# Substitutions at the interface between a nanobody and a lipoyl-binding domain protein

The target was a lipoyl-binding domain-containing protein from Actinomycetota, or possibly one domain of it: MTEALIDHGEGLVVPERMIVSPSVGTFRPVDLGEGSHVTRGQTVGMLDGPGTSTPVESPFAGRLVGMLAHPGERIREGQPIAWLRV

The starting binder was a 123-residue nanobody (VHH): QLQLQESGPGLVKPSETLSLTCTVSGGSISGFYYAWGWIRQPPGKGLEWIGHIYNGRHTAYNPSLENRVTISVDTSKNQFSLKLSSVTAADTAVYYCARFLLLPNGMGKVNVRGQGTLVTVSS

Structure prediction before any mutation:
Amino acid sequence: MTEALIDHGEGLVVPERMIVSPSVGTFRPVDLGEGSHVTRGQTVGMLDGPGTSTPVESPFAGRLVGMLAHPGERIREGQPIAWLRV
Amino acid sequence: QLQLQESGPGLVKPSETLSLTCTVSGGSISGFYYAWGWIRQPPGKGLEWIGHIYNGRHTAYNPSLENRVTISVDTSKNQFSLKLSSVTAADTAVYYCARFLLLPNGMGKVNVRGQGTLVTVSS
């Protein structure tokens, strides 16, 4: 199984995916803990701004291995929010 | 420019712990989108990802090795390390420390790599 990590392209394939923020905002968590299963398209947190609330959606299915964003943290566009094991 | 340099013993006895350090110069081990870790290449074989650490806290290890591997960071020295316990001859390889670019689409790339250091496991 471990020898099945196939390198296609410029580097090694790593079995983790990073969810990044689509926008700036203040991070508001949802009810997810480490070890939770996340489906494709699932909201893993919210970004609150003036008159807006933007979901952070996972582009992948996987197991949540770490939340990097903290409640109330001001978030930049592209900032890492969470890690998944796929 | 950013450089990574491996250091540690080139010969390790079976059942002992392989211990390597990577010293980073020309840049900090902090930052967005980068993890720091280790890969190896056994003689005559392809590259194998060992593991990495992000932000000094989030570790991920190759499942085949995870019971024996620890990666840690010393930010005061701008260094990170590998410990691989209970080694056998199968762990003989060239070991590289690396900076990984972890992409949102799930493809990690080795962004910068050290020169590599051969570690031989032998009596």

The site comprised target strand residues E16, V20 and W83 and nearby loops. In the starting model, the binder's CDR1 lay against target R76 to P80, CDR2 covered target E16, L68, P80 and W83, and CDR3 reached target V20 and W83. Binder framework residue W49 rested on target L12, V14 and P15. Numbering is sequential along each chain and follows no antibody scheme.

All structures and outcomes were predictions, with no measured affinities behind them. Each candidate was built from and compared with the baseline, the best design up to that point.

## CDR3 and CDR2 across the target strands

G108F, in CDR3, was predicted to be advantageous. The glycine had only grazed target V14, whereas the phenylalanine lay against target M18, whose flexible, nonpolar side chain suits an aromatic ring. The pose also shifted: binder W49 met target E16, binder A60 met target W83, and the backbone of binder Y61 formed a hydrogen bond to target R85. The benefit may therefore have come from both the ring and the repositioning. This candidate became the baseline.

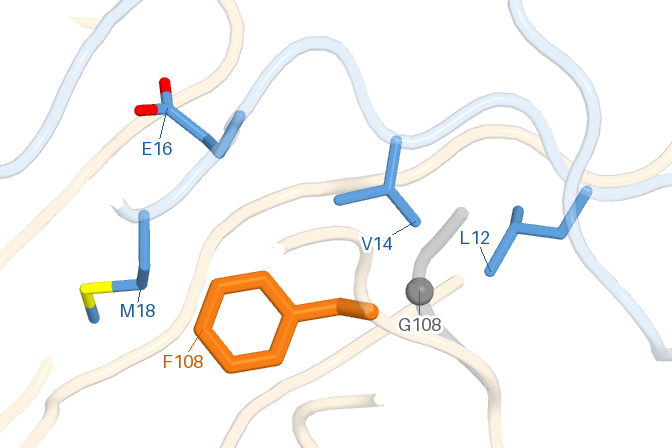
G108F is shown with target L12, V14, E16 and M18, with the old side chain in gray, the new one in orange and target residues in blue. Dashes in these pictures mark polar contacts in a single prediction; only those that persist from model to model count as bonds in the text.

H58F in CDR2, combined with N105G in CDR3, left the ranking about the same. Phenylalanine covered target L68 and W83, as histidine did in the shifted pose, and binder position 105 remained at the margin of target F60. Neither original polar side chain appeared essential, and the baseline was retained.

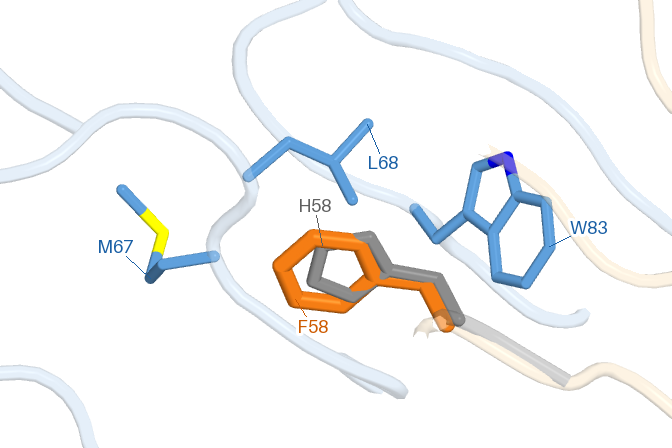
H58F is shown with target M67, L68 and W83.

H58N alone was predicted to be tolerated. The smaller amide kept the contacts with target L68 and W83, suggesting that this position did not need a ring. With no gain, it was not carried forward.

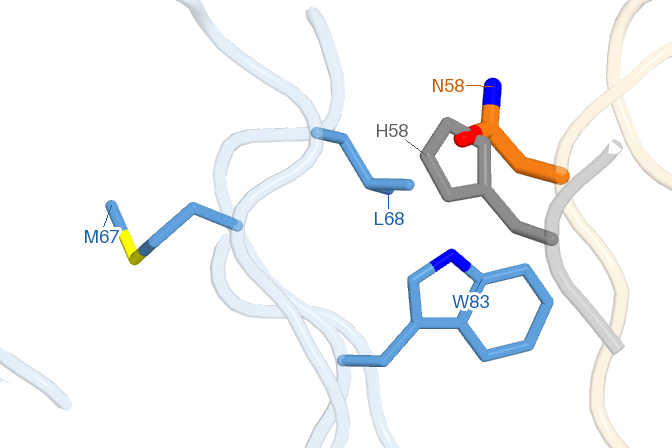
H58N is shown beside target M67, L68 and W83.

M107E, in CDR3, was computed to be neutral. Glutamate lay along target R17 as methionine had and added a salt bridge to it. However, binder H52 lost contact with target W83, and binder Y61 lost its hydrogen bond to target R85. These losses, or the cost of desolvating the charges, may have offset the new pairing. The baseline kept methionine.

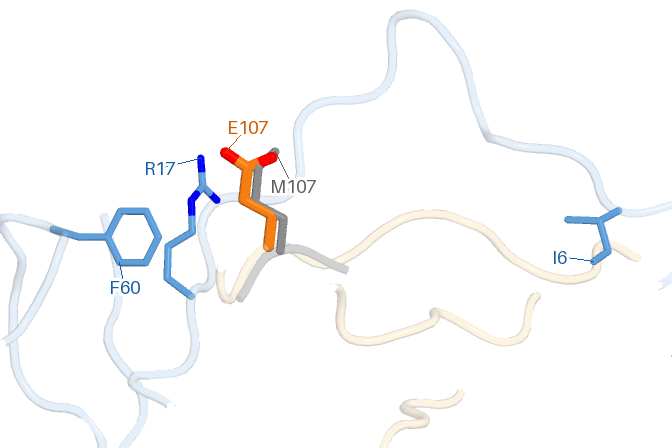
M107E is shown with target I6, R17 and F60.

## CDR2 around target W83, and the neighboring CDR3 loop

With H52L and A60D together in CDR2, the modelled interface improved. Leucine preserved the histidine's contact with target W83 and also reached target E16. Aspartate kept the alanine's contacts with target E16 and W83, extended to target V65 and formed a salt bridge with target R85. Binder framework L47 also gained contact with target L12. The salt bridge and a nonpolar neighbor for the tryptophan plausibly outweighed the aspartate's closeness to the negative charge of target E16. Neither substitution was tested alone, and both entered the baseline.

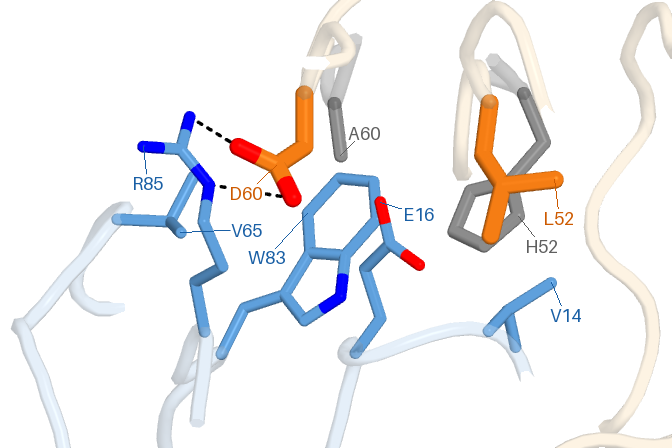
A60D and H52L are shown with target V14, E16, V65, W83 and R85.

The H58R candidate ranked level with the new baseline. Arginine stayed against target W83 but exchanged the contact with target L68 for a hydrogen bond to the backbone of target M67, while binder F32 lost contact with target Q79. Position 58 again accepted different chemistry without benefit, and histidine was kept.

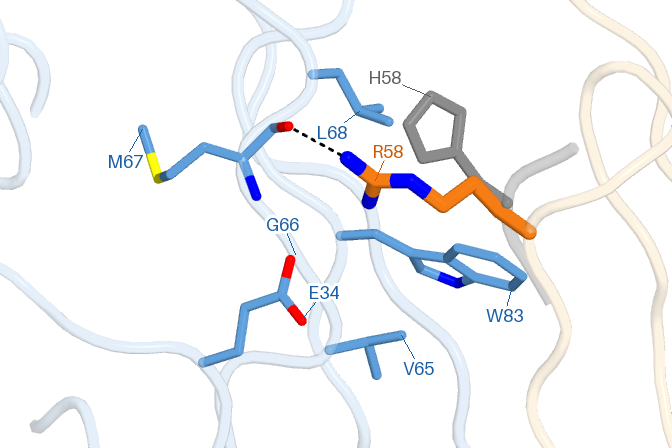
H58R is shown with target residues including M67, L68 and W83.

P104I and M107L, both in CDR3, underperformed in silico. Isoleucine, like proline, only brushed target V20, and leucine took over the methionine's contact with target R17, so the contacts did not explain the decline. Losing the proline's backbone constraint was one possible cause, but the two effects could not be separated. The pair was discarded.

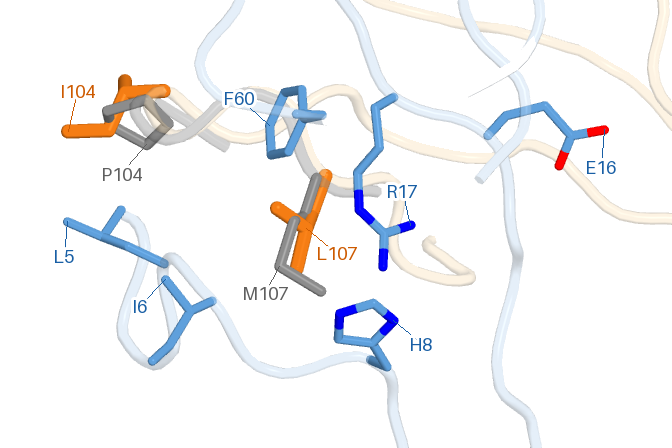
M107L and P104I are shown with target residues including E16, R17 and F60.

The CDR2 pair Y54T and T59S was computed to be unfavorable. Tyrosine had spanned a hydrophobic patch of target M18, L68, P80 and W83, of which the short threonine reached only W83. Binder position 59 skimmed target V65 and W83 both before and after. Reduced coverage at position 54 was the likelier cause, although it was not isolated, and neither substitution was kept.

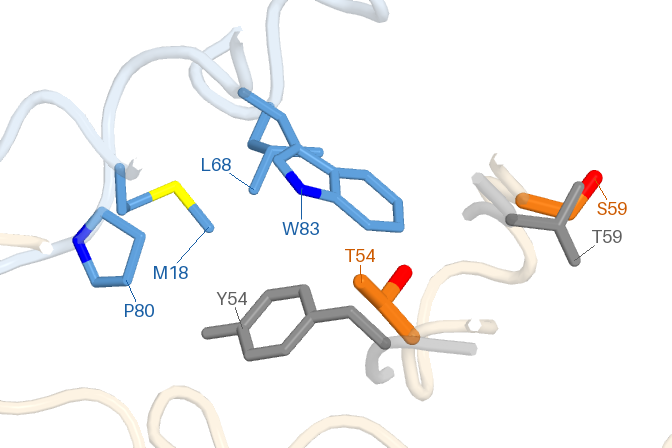
Y54T and T59S are shown with target M18, L68, P80 and W83.

Y54K, together with N111F in CDR3, ranked far worse. The binder could not be placed reliably on the target, so no new contacts could be assigned. Binder N111 had made no consistent target contact, whereas the lysine replaced the ring covering target M18, L68, P80 and W83. A charged group would be expected to suit that patch poorly, though N111F might also have disturbed CDR3. The baseline stood.

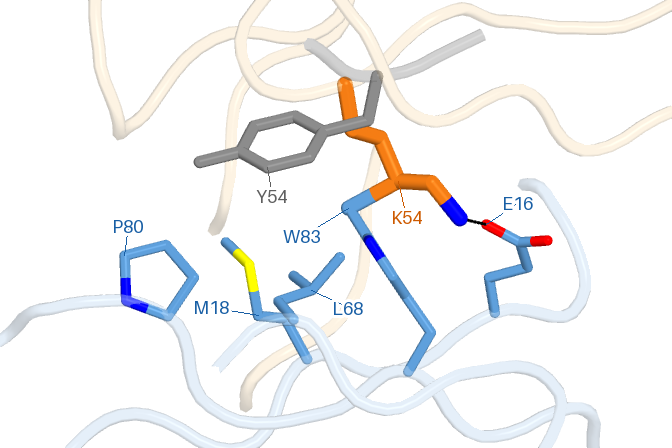
Y54K is shown with target E16, M18, L68, P80 and W83.

## The strand surface at target E16, M18 and R85

G106I, in CDR3, was predicted to be severely damaging. The glycine had formed a main-chain hydrogen bond with the backbone of target M18, and the isoleucine candidate yielded no dependable model of the complex. Glycine permits close approach and backbone angles that a β-branched residue disfavors, so the substitution probably disrupted this pairing with the target strand. Glycine was retained.

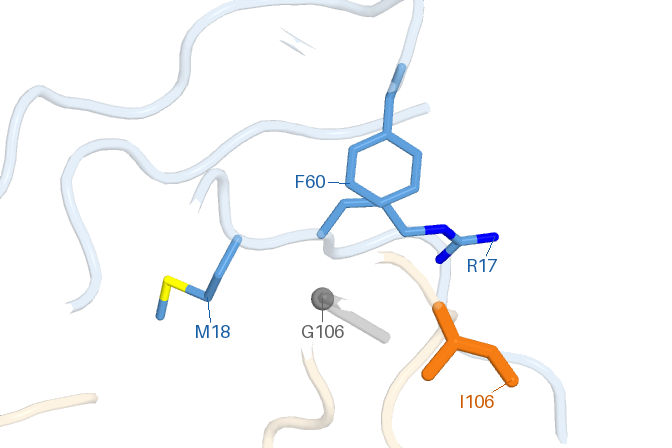
G106I is overlaid on the earlier design's pose, with target R17, M18 and F60.

L52V in CDR2 and L102V in CDR3 together made no appreciable difference to the ranking. Binder V52 held on to target W83 but no longer reached target E16, and binder V102 still met target M18. Elsewhere, binder F32 gained contact with target R76, and binder F108 with target R17. Shorter aliphatic side chains thus seemed adequate, perhaps helped by these adjustments, but the leucines stayed in the baseline.

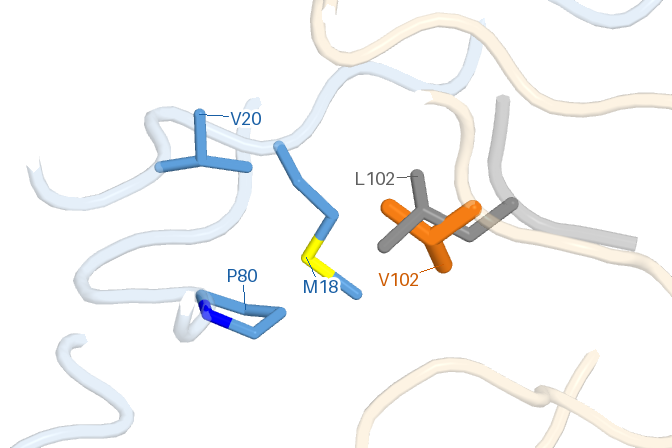
L102V is shown with target M18, V20 and P80.

With D60Y in CDR2, the modelled interface deteriorated sharply. Tyrosine touched target E16, W83 and R85, but the salt bridge to target R85 and the contact with target V65 were gone, and binder L52 lost contact with target E16. New contacts from binder F32 to target R76 and from binder L102 to target V20 did not compensate. Because uncharged alanine had served here earlier, the ring's bulk may have added to the cost of losing the charge. Aspartate was kept.

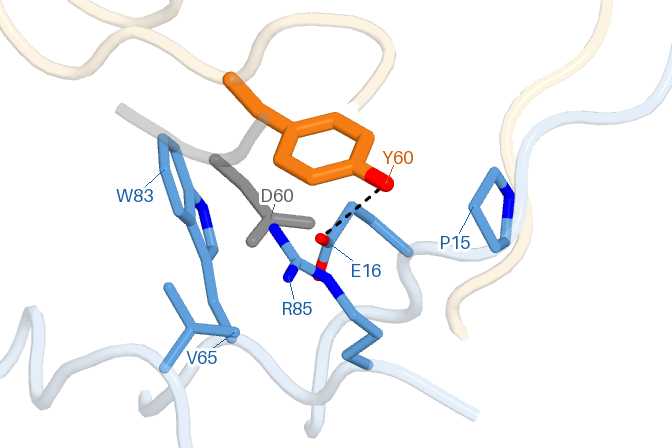
D60Y is shown with target P15, E16, V65, W83 and R85.

## CDR1 and the margins of the site

F32E, in CDR1, outperformed the baseline in silico. Phenylalanine had rested against target Q79 and P80; glutamate kept the proline contact and formed a salt bridge with target R76. Binder Y33 also gained a hydrogen bond to the backbone of target G78, and binder framework R113 reached target L5. An acid apparently complemented this arginine-bearing loop better than a nonpolar ring did. The candidate became the baseline.

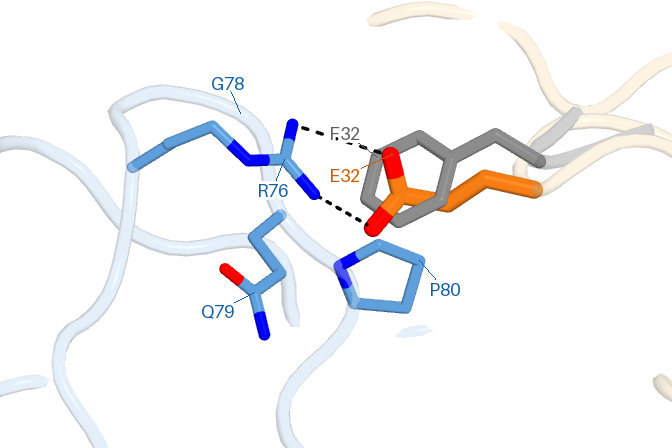
F32E is shown with target R76, G78, Q79 and P80.

T59K in CDR2, combined with M107E in CDR3, ranked worse. Glutamate again added a salt bridge to the existing contact with target R17, and lysine remained as peripheral to target V65 and W83 as threonine had been. Binder R113 lost contact with target L5. The earlier neutrality of M107E cast suspicion on T59K, but the baseline had since changed and the contacts gave no clear explanation. Neither was adopted.

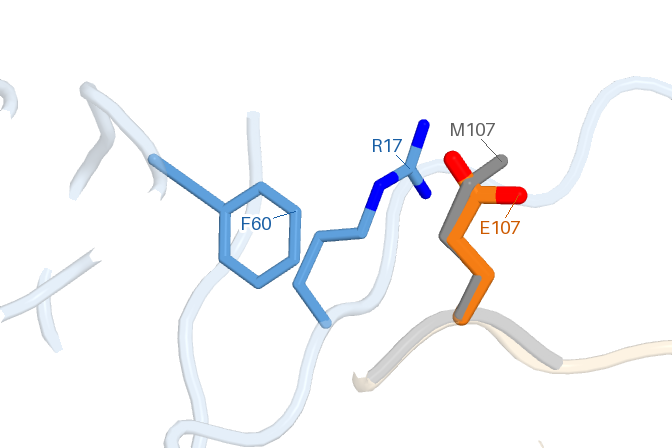
M107E is shown beside target R17 and F60.

N105T, in CDR3, was predicted to be tolerated, without advantage. Both side chains made only glancing contact with target F60. The contact between binder R113 and target L5 disappeared here too, which suggested that it contributed little. The baseline was unchanged.

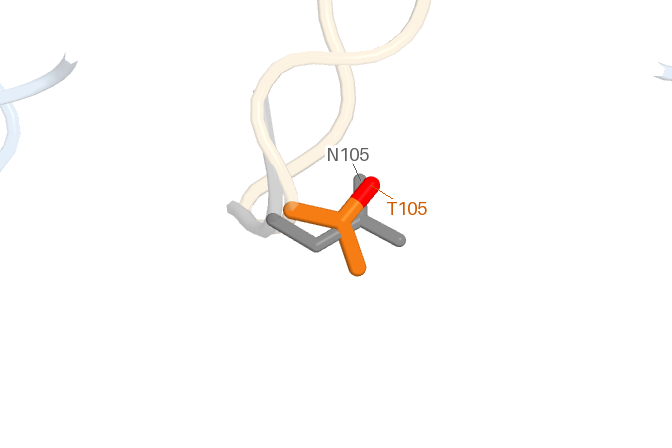
N105T is shown with no target residue near enough to be drawn.

A35L, in CDR1, was computed to be unfavorable. Alanine had made no persistent target contact, and leucine reached target W83. At the same time, binder E32 lost contact with target P80, binder Y33 lost its hydrogen bond to target G78, and binder R113 left target L5. The added bulk may have displaced CDR1 from the target loop, costing more than the new contact supplied. Alanine was retained.

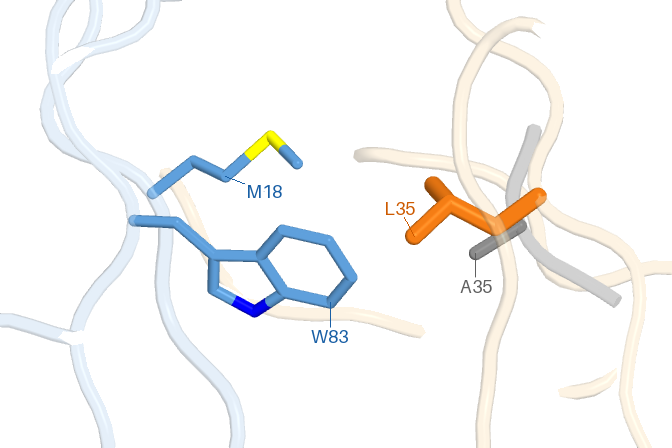
A35L is shown with target M18 and W83.

## The assembled interface

The best design carried F32E, H52L, A60D and G108F. It ranked far better than the starting nanobody, and its interface was predicted with confidence.

Its sequence was: QLQLQESGPGLVKPSETLSLTCTVSGGSISGEYYAWGWIRQPPGKGLEWIGLIYNGRHTDYNPSLENRVTISVDTSKNQFSLKLSSVTAADTAVYYCARFLLLPNGMFKVNVRGQGTLVTVSS

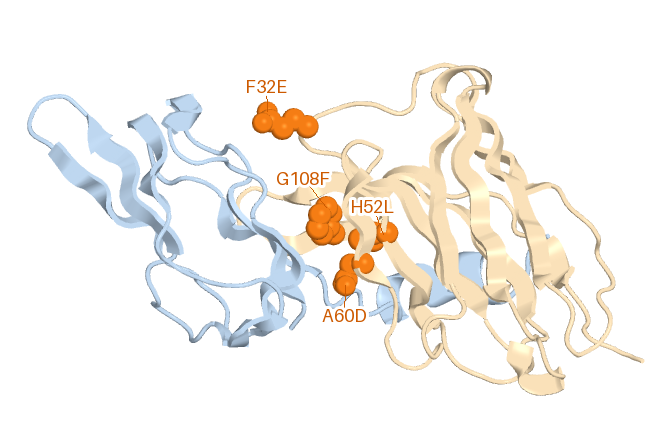
The whole final complex is shown with the target in pale blue, the binder in pale orange and the side chains that differ from the start as orange spheres.

The predictions favored a binder with a hydrophobic center flanked by acids. Aromatic Y54 covered target M18, L68 and W83, and aromatic F108 lay against target E16 and M18. Aliphatic residues at binder positions 52 and 102, leucine or valine, completed this surface, while binder G106 paired with the backbone of target M18. On the flanks, binder E32 formed a salt bridge with target R76, and binder D60 with target R85. Binder framework residues I39, L47 and W49 supported the target segment from L12 to E16, although they were never varied.

Binder positions 58 and 105 accepted varied side chains, and a salt bridge from position 107 to target R17 brought no predicted gain. The predictions disfavored bulky replacements at binder positions 35, 60 and 106. On the weaker evidence of paired substitutions, they also disfavored a small or charged residue in place of Y54, as well as P104I with M107L and T59K with M107E.